# An antibody Fv against a GNAT family N-acetyltransferase

## The starting interface

The starting design is an antibody Fv that lies across several helices and strands of its target, a GNAT family N-acetyltransferase from Gammaproteobacteria.

Target sequence: MEHQNNVLSNIKINAISWEQTMPIRHRVLWPDKPPEFCHIDGDAEAMHFGAFVNEILVCVASIYVDKNKARLRKFATDTSYQGQGVGSIMLNHIVQYLKKIQTEFFWCDARESALGIYQKLGMKKCSERFYKADVAYFKMELAL

Starting design: VH: QITLKESGPTLVKPTQTLTLTCTFSGFSLNYPFAINSWIRQPPGKALEWLASIGARDKKFYNPSLKSRLTVTKDTSKNQVVLTMTNMDPVDTATYYCARENGNGFGYWGQGTLVTVSS VL: DIQMTQSPSSLSTSVGDRVTITCRASQDIGIYLAWYQQKPGKAPKLLIYDAKHLQSGVASRFSGSGSGTDFTFTISSLQPEDVATYFCQQTLKFPETFGQGTKLEIK

Predicted starting complex, target first:
């Protein structure tokens, strides 16, 4: 039953540049926006991760740090690889690295439809429901 | 391409302070979370991690040596500097700088042999 | 501190043979283990990260496996250029710690 979470056991997680994140950010998050919309302030100082399957980049995530608090943004998995555990493997890798470098706190704004992936990491809701463009969100957090 | 090069003295007398510099070239300035480290290897022996400096100048030291070690970073010169006080002949080793970004040490300098003798 | 224990300490075998080296961590490190090759007078070269993933440009005859505390490094068919010392390293947390190494020679 839980075999789907292990289908892509050869997923490689690497640090990547912010430029490398842009095609997936554009294709998955904002396909109808200009490419420059996908760049956000602080990308040059942020840490970016890519998940690769057979050398193909299929998932991206970006970590922005203020003092000892780390924020996850622009977490996106290619449509053809969604629901196969790629995102969970990525998030586990990120959390272990943040623990190693003694980051105190990890958080994100999570869509209500995606809470499960964050709850499996041990993240908890720390806000009431709020909305961005009619999509329901919760702030999720994890002490590290 | 990222390259690293160690520089500093190759001969030090007992009790003196060693200062080593690692100069990076080809380094991406857009990736501030890399961990830059000093690792030594006595002749014929295992690698020993000494110190690391990471994002936001966070510093990590080998607990057995921490009173003798200081690591700093100068981003304007693209350099990481190690200082090790009170050198002893047992500290004779090849000193490497190395860099990782979550996947182990993918980048190493060539190393510099530091001999500690009178 | 996490101690890394490697075995054997040395190994002498023939070209074409399968080589197996083991590494044990003193506590659970998940998958956070790297393998390095070091030739005399040279810096270590990263071969494998996260227990089983080959670093870019590394030959496919090298492989790794394991999780938790027990890890295995394998050369499927030994080549003359593989004569080196091999080290494991836990990458989970500071202090960074390395195995004592396995010196590999050809008979």

Binder residues carry the prefix VH or VL and are numbered sequentially along each chain; residues without a prefix belong to the target. All structures and binding effects here are computed rather than measured.

The target's Lys100 forms salt bridges with VH Glu100 and VL Glu96, hydrogen bonds to the backbone of VL Thr91, and lies against VL Phe94. On the same helix, Gln96 meets VL Tyr32 and Tyr97 meets VH Ile35. VH Pro32 and VH Phe33 cover Glu45 through Met47, while CDR-L2, its neighboring framework and CDR-H3 follow the stretch from Ser9 to Ala15. This design is the first lead, and each variant is compared with the current lead.

## CDR-H2 and the VL framework

What does VH Lys58→Leu do in CDR-H2? It is computed to be neutral, so the starting design remains the lead. The lysine only brushes Asn68, Ile101 and Gln102, and leucine keeps just a faint contact with Ile101. Elsewhere, VH Phe33 settles against Phe49 and VL Leu92 against Gln96, without net benefit. A charge so loosely engaged probably contributes little that can be lost.

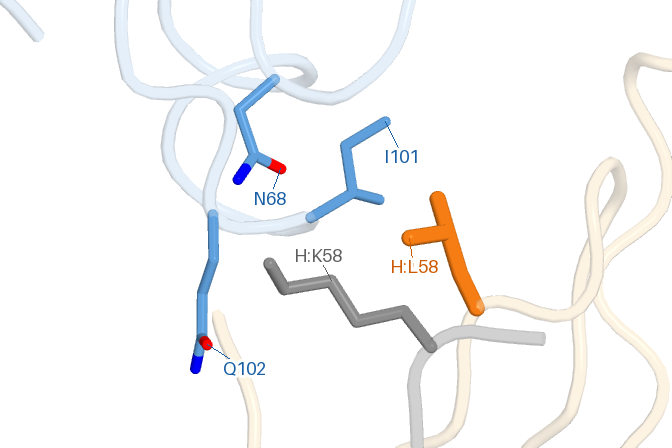
VH Lys58→Leu near Asn68, Ile101 and Gln102, with the old side chain in gray, the new one in orange and target residues in blue. Throughout, dashed lines are the polar contacts of just the one model drawn; a bond that most other predictions lack is treated as absent in the text.

How does the framework edit VL Tyr49→Leu fare? This variant is computed to be strongly unfavorable and is set aside. Tyrosine hydrogen bonds to Asn14, whereas leucine is shorter and has no hydroxyl to offer the amide. Losing that bond and the aromatic ring may remove an important support, but the variant cannot be placed reliably on the target, so its contacts are unknown.

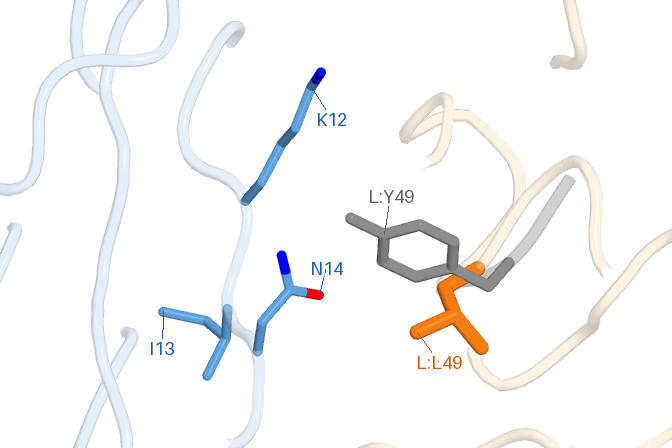
VL Tyr49→Leu with the target's Lys12, Ile13 and Asn14.

## From Gln96 to Gln102

What follows from VL Leu92→Met in CDR-L3? The edit is computed to be favorable, and this variant becomes the current lead. Leucine only grazes Gln96 and Lys100; with methionine, the backbone at this position hydrogen bonds to Gln96. Since the bond comes from the main chain, the flexible, unbranched side chain may help indirectly, by letting the loop settle against the helix. The gain comes even though VH Asn101 loses its close fit with Ala15.

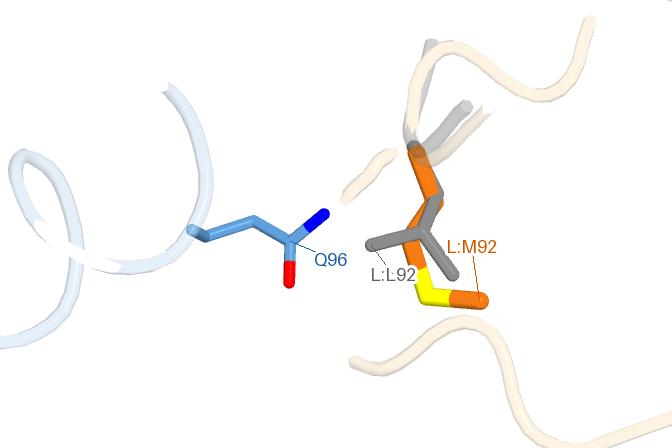
VL Leu92→Met beside the target's Gln96.

What happens when VH Phe60→Asn puts a small amide in place of a CDR-H2 ring? The result is computed to be neutral, and the lead keeps phenylalanine. The ring rests against Ile101 and Gln102, where the helix gives way to a loop. Asparagine instead hydrogen bonds to Gln102, while VH Ile35 gains contact with Lys100 and VL Tyr49 with Lys12. These additions plausibly offset the lost nonpolar surface.

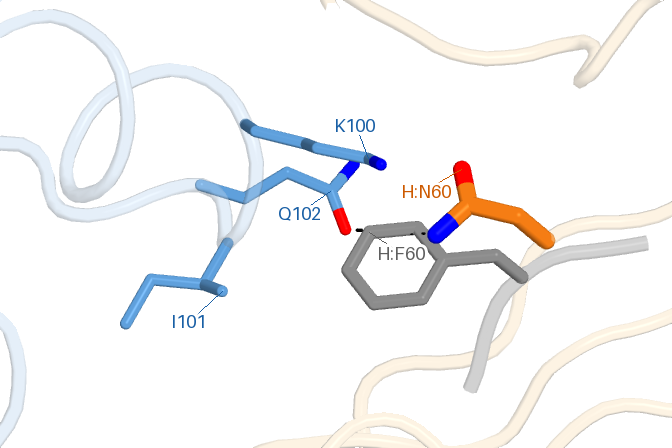
VH Phe60→Asn with the target's Lys100, Ile101 and Gln102.

## CDR-L2 along Ser9 to Lys12

How does the design respond to VL His53→Val? This edit is computed to be unfavorable and is not kept. Histidine both lies against Lys12 and hydrogen bonds to the backbone of Ile11. Valine preserves the Lys12 contact, but its hydrocarbon side chain cannot make the bond. VL Lys52 also loses its hydrogen bond to the Ser9 backbone, and a new one from the VL Leu54 backbone to Lys12 apparently does not compensate. This stretch of exposed target backbone seems to call for polar partners.

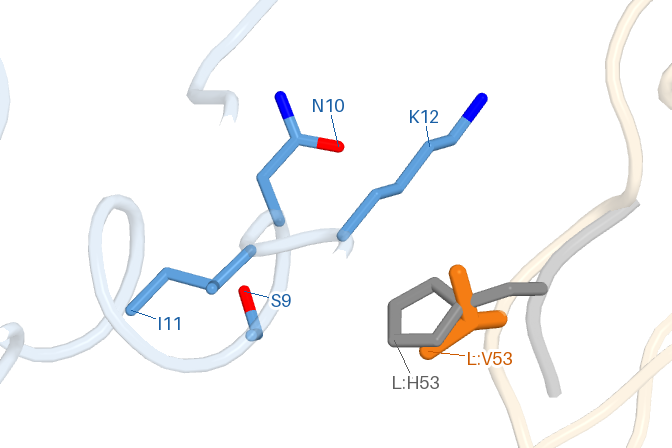
VL His53→Val alongside the target's Ser9, Asn10, Ile11 and Lys12.

## Around Lys100

What is the effect of VH Phe60→Ile, which keeps this CDR-H2 position hydrophobic? It is computed to be unfavorable, so phenylalanine stays. The ring's contacts with Ile101 and Gln102 disappear, and isoleucine finds no lasting hold on the target, although VL Glu96 fits more closely against Lys100. In this lead, the shorter, branched side chain seems to fall short of the surface, and it cannot substitute a hydrogen bond as asparagine does.

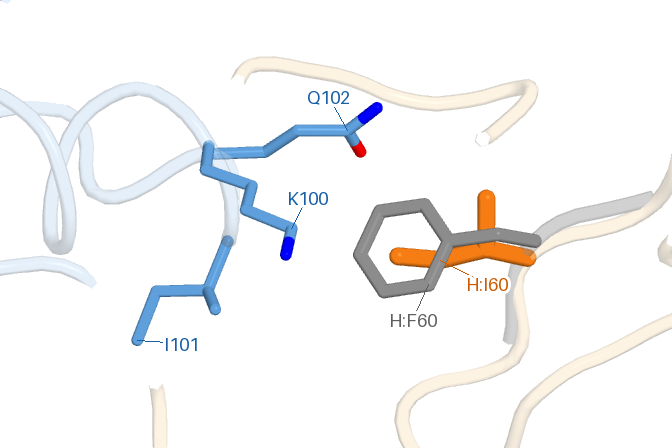
VH Phe60→Ile near the target's Lys100, Ile101 and Gln102.

What comes of removing a CDR-L3 charge with VL Lys93→Gln? The change is computed to be favorable and joins VL Met92 in the current lead. Both lysine and glutamine make only glancing contact with Lys100, but the neighboring VL Met92 now nestles against Gln96 as well as bonding to it. That closer fit may contribute, as may relief of repulsion between the binder's lysine and the target's.

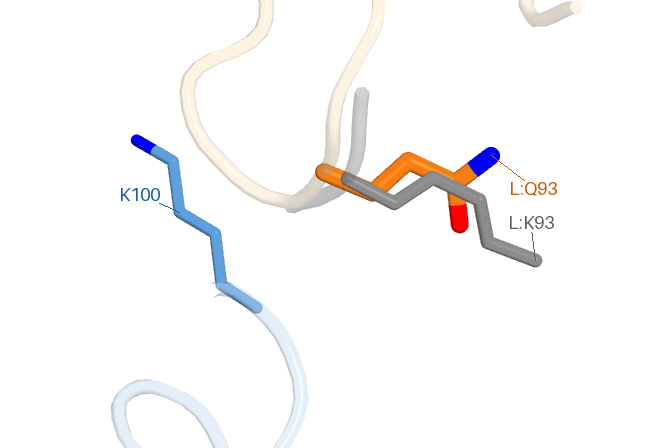
VL Lys93→Gln beside the target's Lys100.

## CDR-H3 and CDR-L3

How does adding a charge to CDR-H3 with VH Asn101→Glu turn out? It is computed to be favorable, and the current lead now carries VH Asn101→Glu + VL Leu92→Met + VL Lys93→Gln. Old and new side chains alike merely skim Ala15, so direct contacts do not explain the result. Elsewhere, VL Tyr32 gains a hydrogen bond to His93, which suggests a small shift in how the Fv sits.

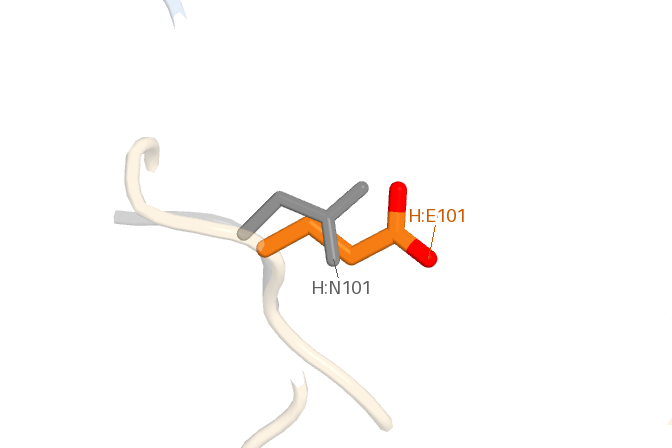
VH Asn101→Glu, with no target residue near enough to be drawn.

What does the branched side chain of VL Met92→Ile bring? The swap is computed to be neutral, and methionine is retained. Isoleucine still lies against Gln96, but the backbone hydrogen bond is gone. That bond therefore looks dispensable in this lead, a reason for caution in giving it all the credit for methionine's earlier advantage over leucine.

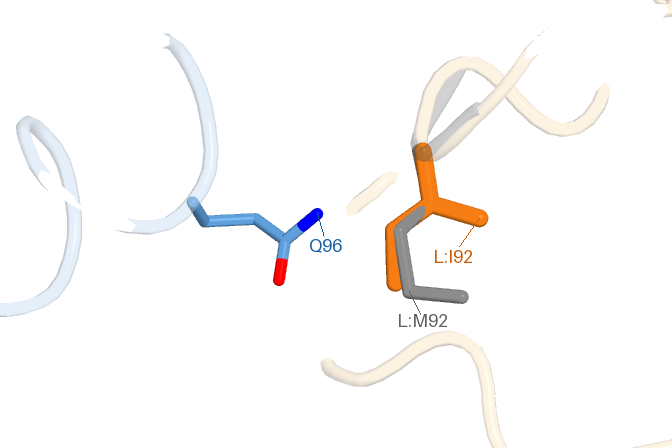
VL Met92→Ile next to the target's Gln96.

## CDR-H2 at the end of the helix

Where does VH Lys58→Thr leave the design? It is computed to be neutral, leaving the lead unchanged. In the current lead the lysine rests against Gln102, whereas the shorter threonine only brushes Ile101. Together with the leucine variant, this suggests that neither length nor positive charge matters much here.

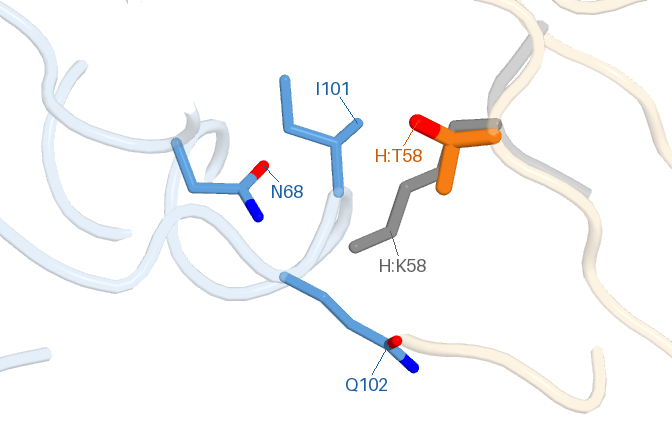
VH Lys58→Thr with the target's Asn68, Ile101 and Gln102.

What does VH Phe60→Ile do now that the lead also has VL Gln93 and VH Glu101? This time it is computed to be neutral, though it is still not adopted. Isoleucine gives up Ile101 but stays against Gln102, where earlier it held neither. The surviving contact may account for the milder outcome, and the comparison suggests that an edit's cost can depend on the rest of the design.

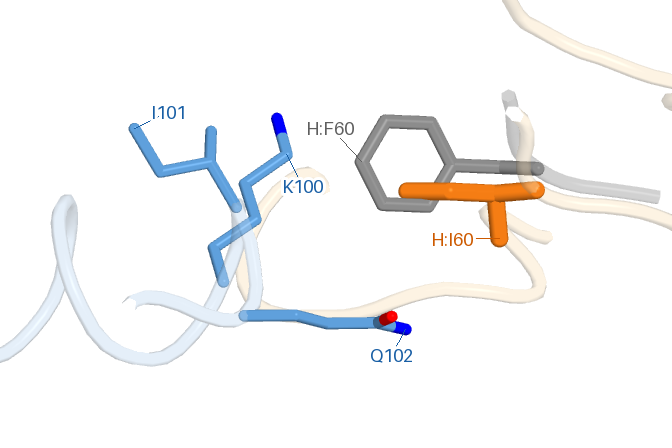
VH Phe60→Ile shown with the target's Lys100, Ile101 and Gln102.

## CDR-H3 along Ile13 to Ala15

What changes when VH Asn103→Gln lengthens an amide side chain by one carbon? The variant is computed to be level with the lead, which keeps asparagine. A hydrogen bond to the Ile13 backbone gives way to one with Asn14, and VH Lys58 gains a bond to Asn68. The longer amide appears to exchange one partner for another of similar worth.

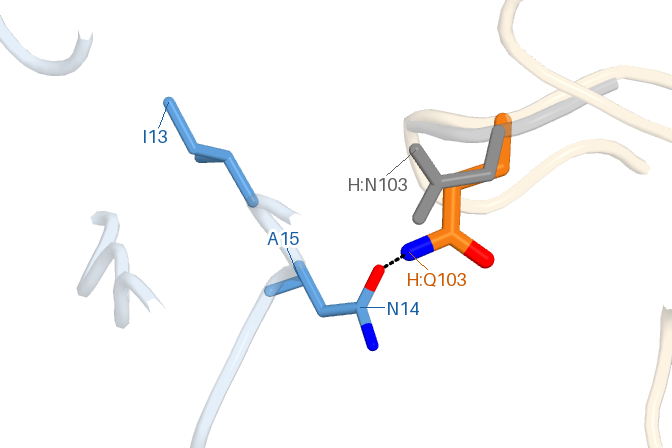
VH Asn103→Gln alongside the target's Ile13, Asn14 and Ala15.

How does VH Gly102→Trp, from the smallest residue to the largest, affect predicted binding? Its effect is computed to be neutral, and glycine stays. Glycine scarcely reaches Tyr97, while tryptophan spreads over Ile13, Asn14, Ala15 and Phe49 and hydrogen bonds to the Ile13 backbone. VL Ile31 also meets His93. However, VL Tyr49 loses its contact with Lys12, and VL His53 its bond to Ile11. Making room for the indole may cost VL about as much as it gains for VH.

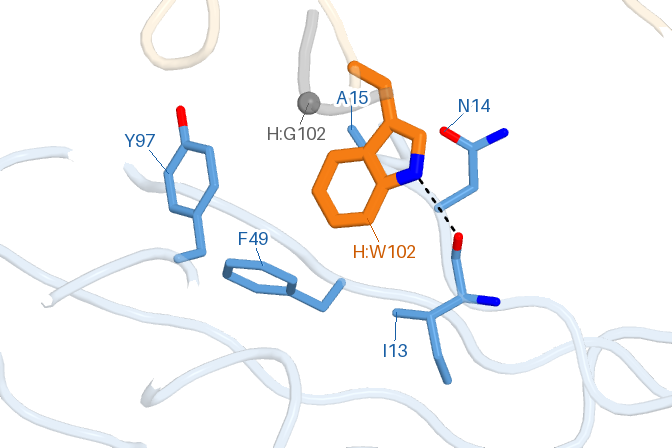
VH Gly102→Trp among the target's Ile13, Asn14, Ala15, Phe49 and Tyr97.

## The rings facing Lys100 to Gln102

What is the outcome of VL Phe94→Met in CDR-L3? It is computed to be neutral and is not carried forward. Phenylalanine lies along Lys100, which methionine only grazes. The ring's close fit seems to add little, perhaps because the salt bridges and backbone hydrogen bond already hold that lysine.

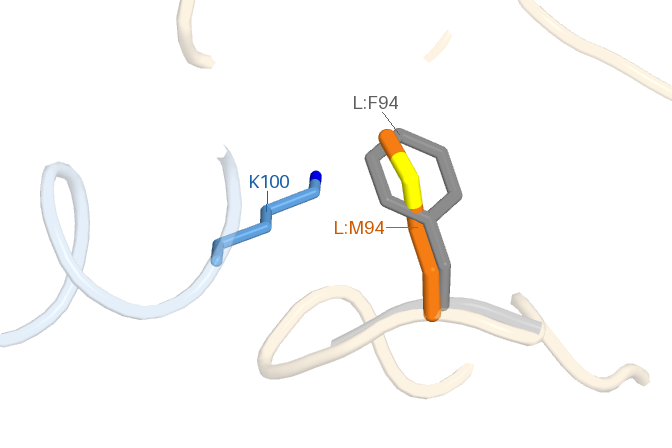
VL Phe94→Met beside the target's Lys100.

How does VH Phe60→Leu compare with the current lead? The edit is computed to be neutral, so the lead stands. Like isoleucine in this same background, leucine keeps contact with Gln102 and lets go of Ile101. A smaller hydrophobic group appears sufficient as long as it still reaches the target.

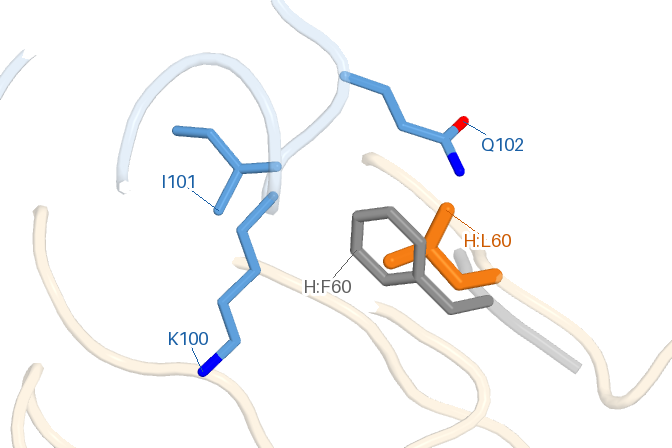
VH Phe60→Leu near the target's Lys100, Ile101 and Gln102.

What about adding a hydroxyl with VH Phe60→Tyr? This too is computed to be neutral, and phenylalanine remains. Tyrosine preserves the ring's contacts with Ile101 and Gln102 and adds a hydrogen bond to the Ile101 backbone. Polar groups must give up water to pair with each other, which may be why the extra bond brings no clear gain.

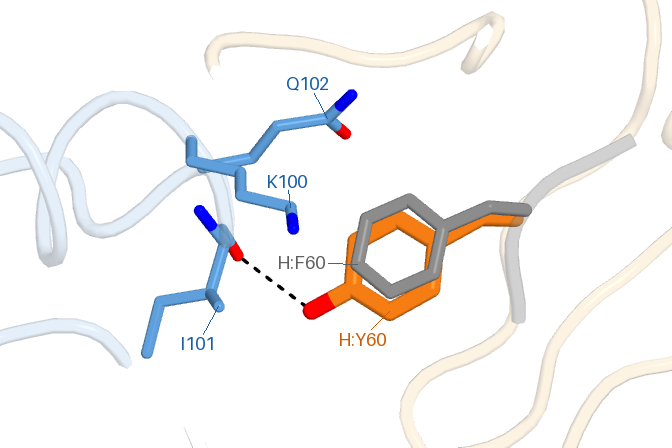
VH Phe60→Tyr with the target's Lys100, Ile101 and Gln102.

## CDR-H3 beside Asn14

What results when VH Asn103→Ile makes this position nonpolar? The variant is computed to be neutral and does not replace the lead. The hydrogen bond to the Ile13 backbone is lost, and isoleucine makes only slight contact with Asn14. Since glutamine is tolerated as well, that particular bond probably contributes little.

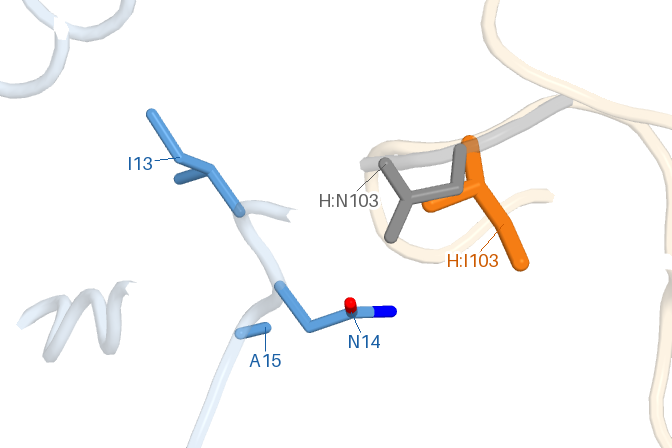
VH Asn103→Ile near the target's Ile13, Asn14 and Ala15.

## The whole interface

The best design overall carries VH Asn101→Glu + VL Leu92→Met + VL Lys93→Gln. Together these edits are computed to be strongly favorable relative to the start, and the interface is predicted with confidence.

Final design: VH: QITLKESGPTLVKPTQTLTLTCTFSGFSLNYPFAINSWIRQPPGKALEWLASIGARDKKFYNPSLKSRLTVTKDTSKNQVVLTMTNMDPVDTATYYCAREEGNGFGYWGQGTLVTVSS VL: DIQMTQSPSSLSTSVGDRVTITCRASQDIGIYLAWYQQKPGKAPKLLIYDAKHLQSGVASRFSGSGSGTDFTFTISSLQPEDVATYFCQQTMQFPETFGQGTKLEIK

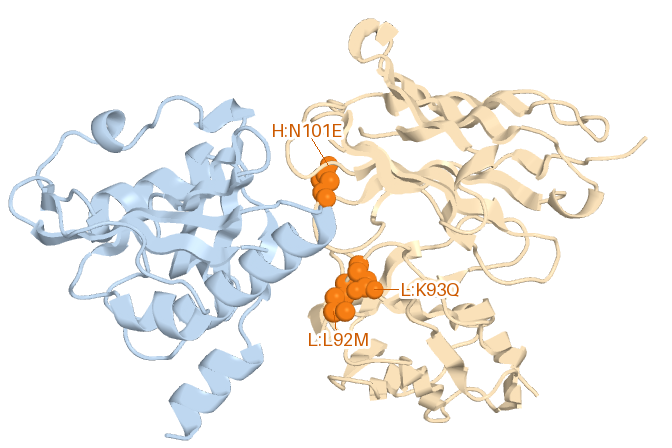
The final complex, with the target in pale blue, the binder in pale orange and side chains that differ from the start as orange spheres.

The predictions favor a binder that holds both the His93 to Ile101 helix and the Ser9 to Ala15 stretch. At the helix, the acidic VH Glu100 and VL Glu96 pair with Lys100, and VL Tyr32 meets His93 and Gln96. Nearby, VH Phe33 covers a patch that includes Met47, Phe49 and Tyr97. These binder positions are not varied, so their importance is inferred from contacts alone. Around them, the comparisons favor methionine or isoleucine at VL 92, glutamine over lysine at VL 93, and glutamate over asparagine at VH 101.

Along the other stretch, the predictions favor rings that can hydrogen bond: VL Tyr49 for Asn14 and VL His53 for the Ile11 backbone. VH 60 accepts aromatic, aliphatic or polar side chains provided they reach Gln102, while VH 58, VH 102, VH 103 and VL 94 tolerate the replacements tried. The changes to avoid are aliphatic replacements at VL 53 and especially VL 49, and any side chain at VH 60 that loses touch with the target.